User: My target is a Pseudomonas methylated-DNA-(protein)-cysteine S-methyltransferase DNA binding protein: MPALQPGDNAPRRDDQQARRDALYLALAQVPPGKVVTYGELAALAGLGRAARWVGRTLGQLPDGTTLPWHRVVAAGGRLSLADGSPSGVEQRARLRVEGVLSDNGRVDIRRHGWRPLEHEA

My starting binder is a nanobody: QVQLQESGGGLVQAGGSLRLSCAASGSTFGINAYGWYRQAPGKEREFVAAINSGGSTFYRDSVKGRFTISRDNAKNTVYLQMNSLKPEDTAVYYCAALVIRGTLYDSYWGQGTQVTVSS

The predicted pose of the binder on its target:
């Protein structure tokens, strides 16, 4: 038992990294002009119901990352990042450049939603 | 910078097995993770499995226990062993690689290999 606690932590740490890597790969698939919700991204990455975990994990991405976190939106195409916050301003600017941000400050999910997980059964 | 080429797809009867390979070439040192995704006709692409540089793995629930992802770093190759195949596993399977350098998150994708599982 004495040396197992450090070794036990190493496999758990690797599993957390594998989950983050799965999330990053899933997000990297979302093409310009398309969006996913936090819940859809969690499902795409095989994480089940993990929308809050996804949101927290994306919030930890480094400034200036090339990962397209801006293409992740809340249910109904709403933008959960405050429009006065630095991240909220950046998200809206990038979505506007991609032509998916409507005048009302939302994304039309029916037009611009990327639906990667549809029917497992 | 990284090129991925899948192989090993084909036609197989339900209950059968296939082993997919994905060979990476180009600037392959520093690949942080590989993944397999699949896309069935008329459906969106979906996650299958991922493996990080430390060998930790993660699978979509519907393939756990049937599929195994592995990597051979000396050959810059990732594998997907698919056992107990079902018709719903029919899809084009894509290999992906993730390279992380500081703030730069680069992903690379192969052209896909067709897997068809007949009843």

Where does it sit?

Model: Its framework and CDRs cover the target helix spanning A18 to Q29, while CDR3 also reaches the target loop around P62 to L67. Numbering is sequential along each chain, not an antibody scheme. All structures and outcomes here are computed predictions, with no binding measurements behind them.

User: Are F58→L, T103→L and S107→L likely to strengthen binding?

Model: Yes, the predicted gain is large, and this candidate becomes the template for further mutations. In CDR3, L103 keeps threonine's backbone hydrogen bonds to the target loop and adds packing against target T65. L107 rests against target A28 and Q29, where serine only grazes A28. In CDR2, L58 touches the target more lightly than phenylalanine. Extra nonpolar contact from CDR3 plausibly helps, though no mutation is isolated.

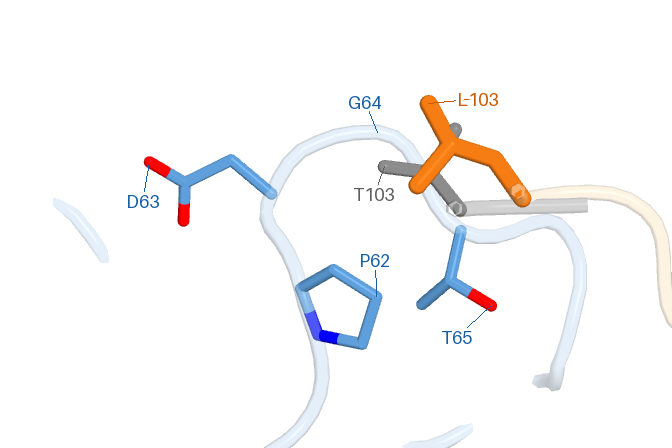
T103→L beside target P62 to T65, with the old side chain gray, the new one orange and target residues blue. Throughout, dashed lines are the polar contacts of just the one model drawn; the text counts only contacts that most of the models share.

User: With S56→R, Y105→D and L107→Y, would the binder hold on more firmly?

Model: No, far less firmly by prediction, so the template stays. No reliable pose emerges, leaving the new contacts unknown. Aspartate puts a charge where CDR3's tyrosine meets target Y24 and L67, which may be costly, as may extra bulk at 107 or at 56 in CDR2.

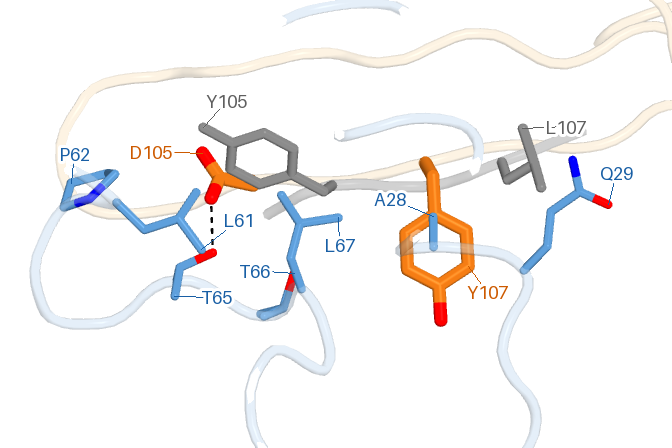
Y105→D and L107→Y with target A28, Q29, T66 and L67.

User: Would I regret ordering Y34→V with Y105→F?

Model: Not really; predicted binding is about unchanged, and the template stays. F105 keeps the packing against target Y24 and L67 and the backbone hydrogen bond to T66, suggesting the hydroxyl is dispensable. Either residue at 34, in CDR1, only brushes target L25.

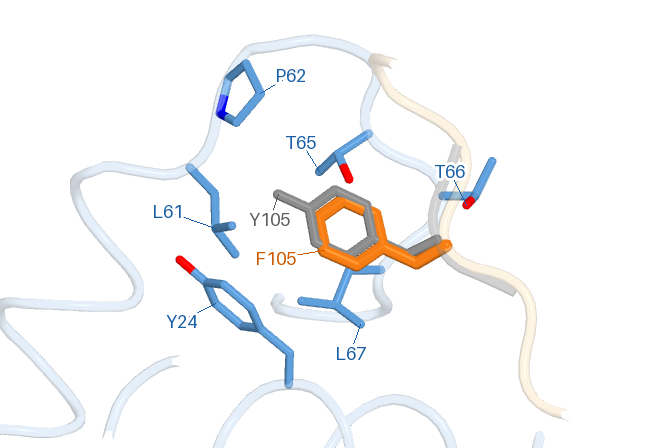
Y105→F with target Y24, T66 and L67.

User: Stronger or weaker with L58→F, L103→T and L107→N?

Model: Much weaker, in the prediction. F58 regains packing around target A18 and R19, but T103 loses target T65 and N107 loses target Q29. This nearly restores the starting binder, and suggests that fuller contact at 58 cannot make up for two polar replacements in CDR3.

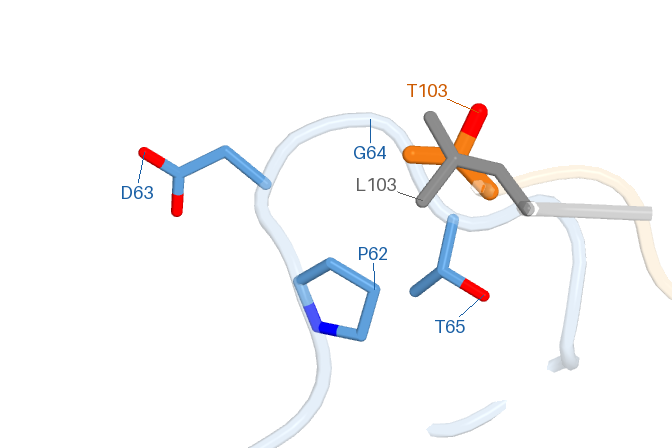
L103→T with target P62 to T65.

User: Is L103→T with L107→P likely to strengthen binding?

Model: No, it probably weakens it greatly. T103 stops packing against target G64 and T65, and P107 reaches target A28 but not Q29. The hydrogen bonds from binder Y37 to target Q29 and binder N52 to target D21 also disappear. Since L58 remains, at least one of the replaced leucines appears to matter.

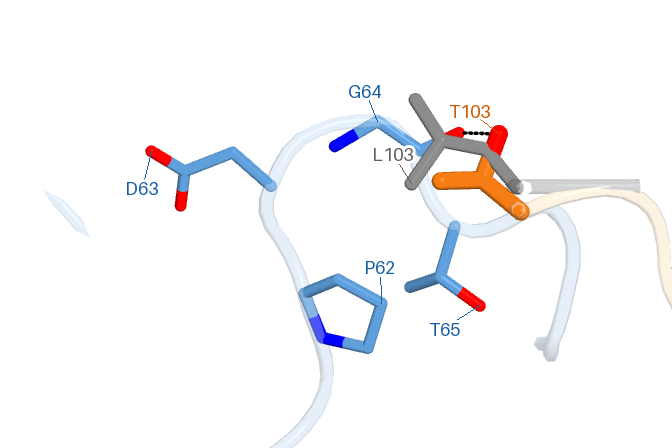
L103→T beside target P62, D63, G64 and T65.

User: Would N52→W, L98→W and L103→H give a firmer hold?

Model: No, a far looser one is predicted, with no dependable pose. In the template, CDR2's N52 hydrogen-bonds to target D21, and CDR3's L98 lies against target Y24 and L25. Two tryptophans may crowd that helix, while histidine makes 103 more polar.

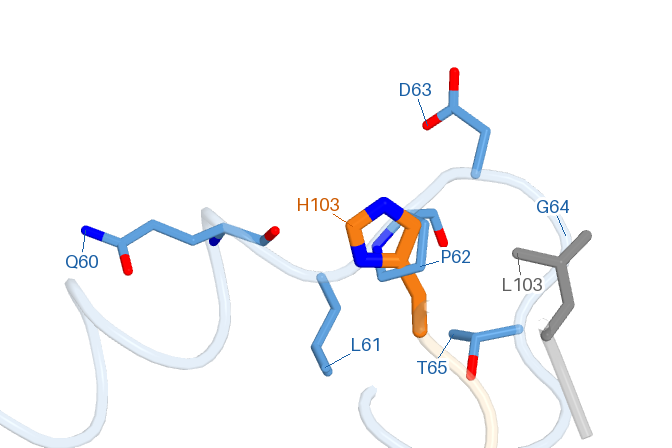
L103→H laid onto the template's pose, with target Q60 to T65.

User: Is L98→Y with Y105→T an order I'd regret?

Model: Probably; predicted binding gets much worse. This candidate cannot be placed with confidence, so any explanation is tentative. Both original side chains touch target Y24, and enlarging one while shrinking the other may spoil the fit around it.

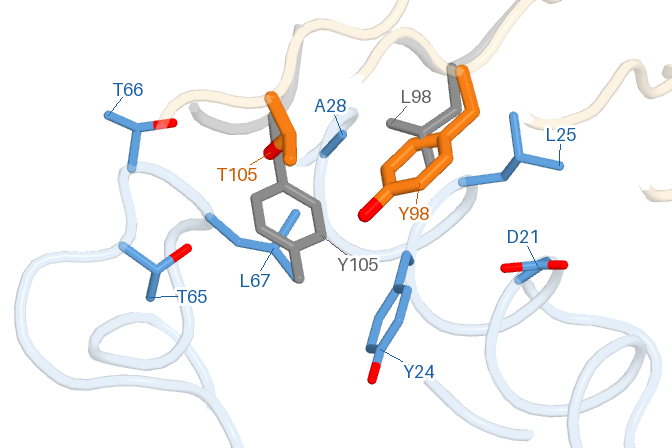
Y105→T and L98→Y laid onto the template's pose, with target D21, Y24, L25 and L67.

User: Which word fits F29→S with S56→G: stronger or weaker?

Model: Stronger, as modelled, and this becomes the template. Binder position 29, in CDR1, has no lasting target contact before or after. S56 skims target D14 and A18, and glycine skims only A18. The contacts don't explain the gain.

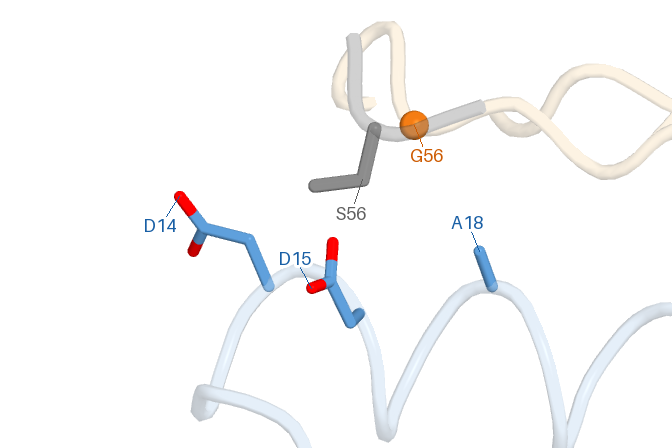
S56→G with target D14, D15 and A18.

User: Are L58→Q and Y105→S likely to improve binding?

Model: No, they are probably neutral, and neither is kept. Q58 replaces leucine's light touches with packing against target A22 and a hydrogen bond to the G46 backbone. S105 loses target Y24 but adds hydrogen bonds to T66 and the L67 backbone. These polar contacts may offset the missing ring.

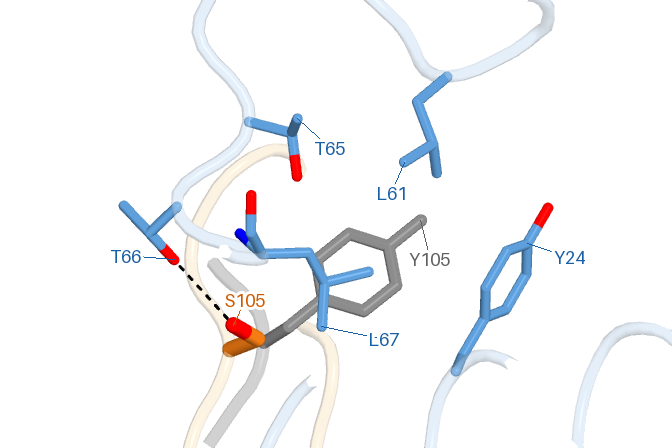
Y105→S with target Y24, T66 and L67.

User: Would the binder grip more firmly with A96→V, I100→M and L107→P?

Model: No, the computed grip is much weaker. Among these CDR3 mutations, V96 packs more fully than alanine against target L25, and position 100 has no stable contact either way. P107 again loses target Q29. Proline also restricts the backbone, making it a plausible but unproven cause.

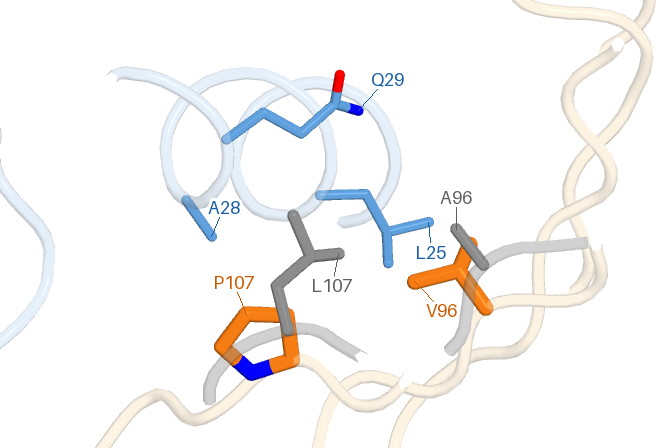
L107→P and A96→V with target L25, A28 and Q29.

User: Would I regret ordering L98→Y, Y105→F and L107→F?

Model: Probably; binding is expected to be far worse. Yet all three keep their contacts and add more: Y98 hydrogen-bonds to target D21, F105 reaches target A28, and F107 reaches target L25. Binder N52 does lose its packing against D21. The contacts give no clear explanation, though rings at 98 and 107 may fit this helix less comfortably than leucines.

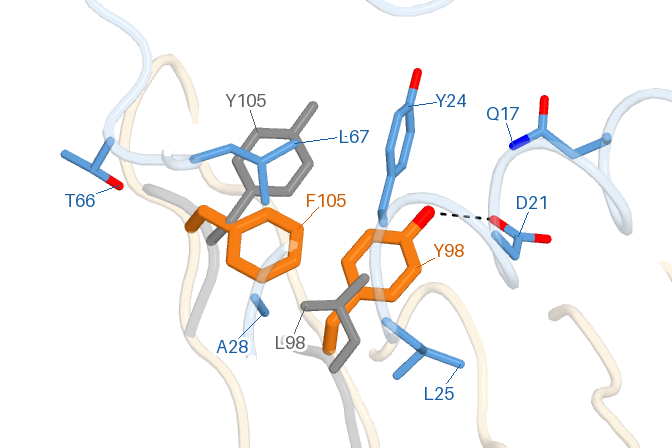
Y105→F and L98→Y with target D21, Y24, L25, A28 and L67.

User: Stronger or weaker for G56→S, R101→S and L107→S?

Model: Far weaker, by prediction. S56 gains a hydrogen bond to the backbone of target D14, and CDR3 position 101 has no consistent contact either way. S107 gives up packing against target A28 and Q29, while the binder framework loses hydrogen bonds to target Q29 and P116. Serine may be too small and polar to support this patch.

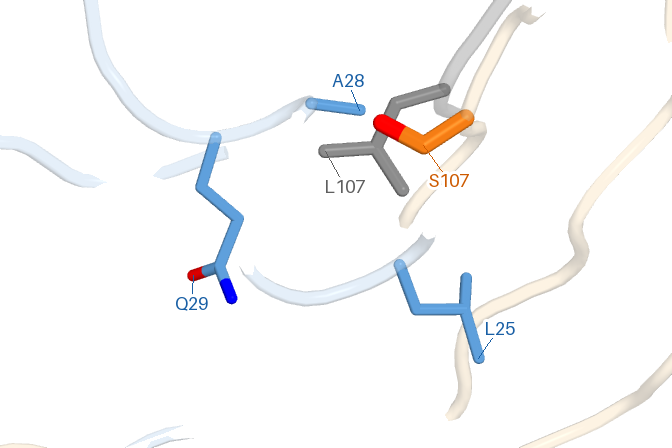
L107→S with target L25, A28 and Q29.

User: Is L103→I with L107→V likely to strengthen binding?

Model: No, it probably weakens it. I103 keeps backbone bonds to the target loop but stops packing against T65, and V107 touches target L25 and A28 without reaching Q29. Binder N52 also lets go of target D21. Both replacements are nonpolar but branch nearer the backbone than leucine, so shape and reach seem to count.

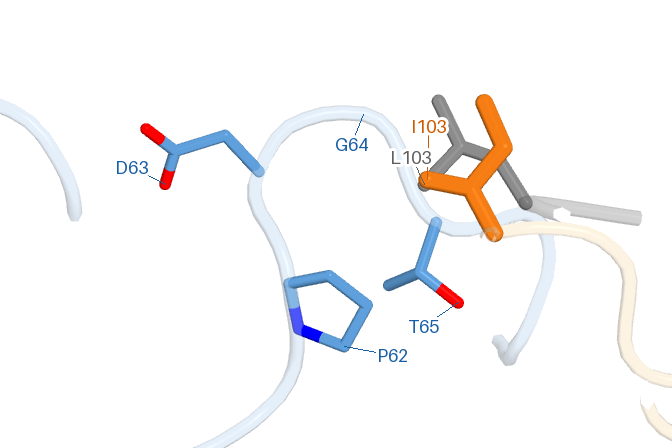
L103→I with target P62 to T65.

User: With A33→V, V99→S and L104→F, would the hold be firmer?

Model: Yes, firmer in the prediction, and this becomes the template. In CDR1, V33 keeps alanine's contact with target D21 and adds L25. In CDR3, F104 settles against target T66, which leucine only grazes, while 99 has no lasting contact before or after. Binder I100 gains target Y24 as binder Y105 loses it, and some backbone bonds to the target loop go. Better filling at 33 and 104 may outweigh those losses.

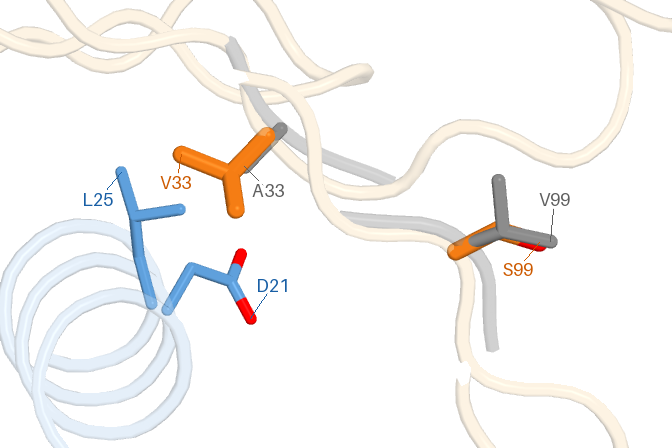
A33→V and V99→S with target D21 and L25.

User: Is G35→L with L103→I something I'd regret ordering?

Model: Probably; modelled binding is much worse, and the binder sits differently. I103 has no stable contact, losing leucine's hold on target G64 to T66. In CDR1, G35 lies close to target L25, whereas L35 just brushes D21. There may be too little room for leucine there in the template's pose.

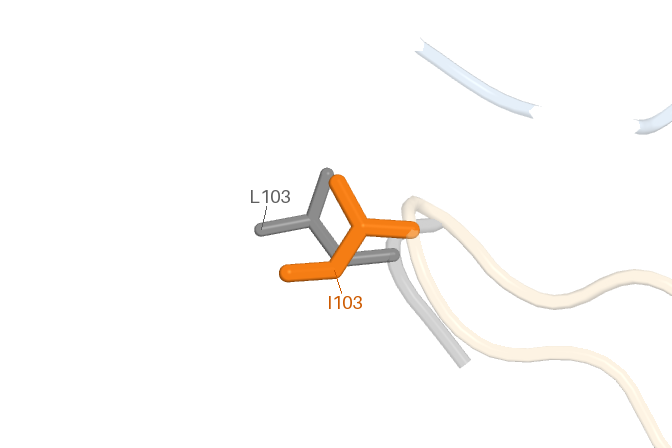
L103→I with the old binder laid onto the new pose, where no target residue is close enough to draw.

User: Pick the word for N32→R, V33→Y and T57→I: stronger or weaker?

Model: Weaker, by a large predicted margin. In CDR1, R32 turns a faint contact with target D21 into a salt bridge, and Y33 adds target A22. Position 57 in CDR2 remains peripheral. However, binder I100 loses target Y24, and binder Y105 stops packing against target A28 and T66. Bulk in CDR1 may unsettle CDR3, outweighing the favorable charge pair.

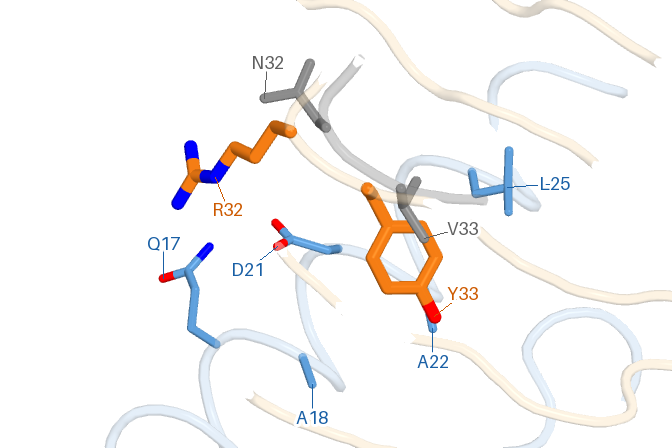
V33→Y and N32→R with target A18, D21, A22 and L25.

User: Are L98→S, I100→G and F104→S likely to strengthen binding?

Model: No, they probably weaken it. S98 keeps target L25 but loses Y24, G100 also loses Y24, and S104 only skims target T66. Binder Y105 regains Y24 while shedding other packing. Trimming these CDR3 side chains probably removes useful nonpolar surface.

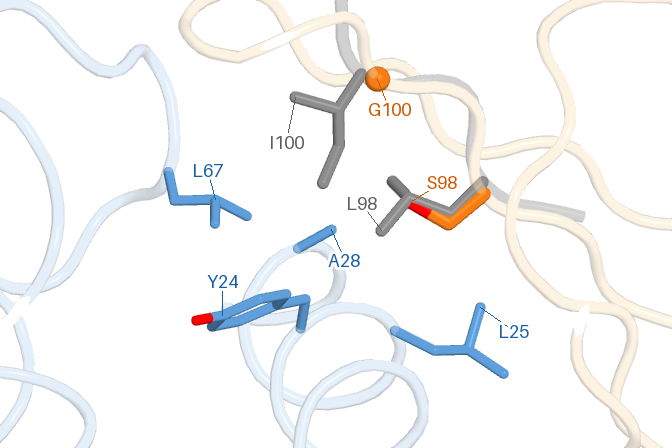
L98→S and I100→G with target Y24, L25, A28 and L67.

User: Which candidate is best overall?

Model: The template carrying F29→S, A33→V, S56→G, F58→L, V99→S, T103→L, L104→F and S107→L. It is predicted to bind far better than the start, with a confidently modelled interface.

Its sequence is: QVQLQESGGGLVQAGGSLRLSCAASGSTSGINVYGWYRQAPGKEREFVAAINSGGGTLYRDSVKGRFTISRDNAKNTVYLQMNSLKPEDTAVYYCAALSIRGLFYDLYWGQGTQVTVSS

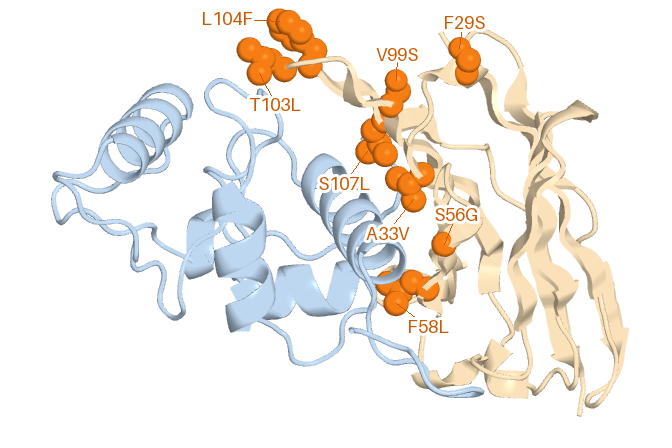
The whole final complex, with the target pale blue, the binder pale orange and side chains that differ from the start as orange spheres.

User: What does this target want from a binder?

Model: The predictions favor medium-sized nonpolar side chains along the target helix: binder V33 against D21 and L25, binder L98 and I100 around Y24, and binder L107 against A28 and Q29. At the target loop, they favor binder L103, packed against G64 and T65 and backbone-bonded to T66, with F104 alongside. Position 105 seems more adaptable, accepting an aromatic ring or a hydrogen-bonding serine in neutral candidates.

Polar contacts complete the modelled interface. Binder N52 hydrogen-bonds to target D21, framework Y37 and R45 to target Q29, and framework Q39 and R45 to the target backbone around P116.

The predictions argue against replacing the leucines at 98, 103 and 107, even with similar residues, and against bulky additions at 32, 33, 35 or 52. Extra contacts alone do not ensure better predicted binding. Every candidate combines mutations, so these preferences for individual positions remain inferences.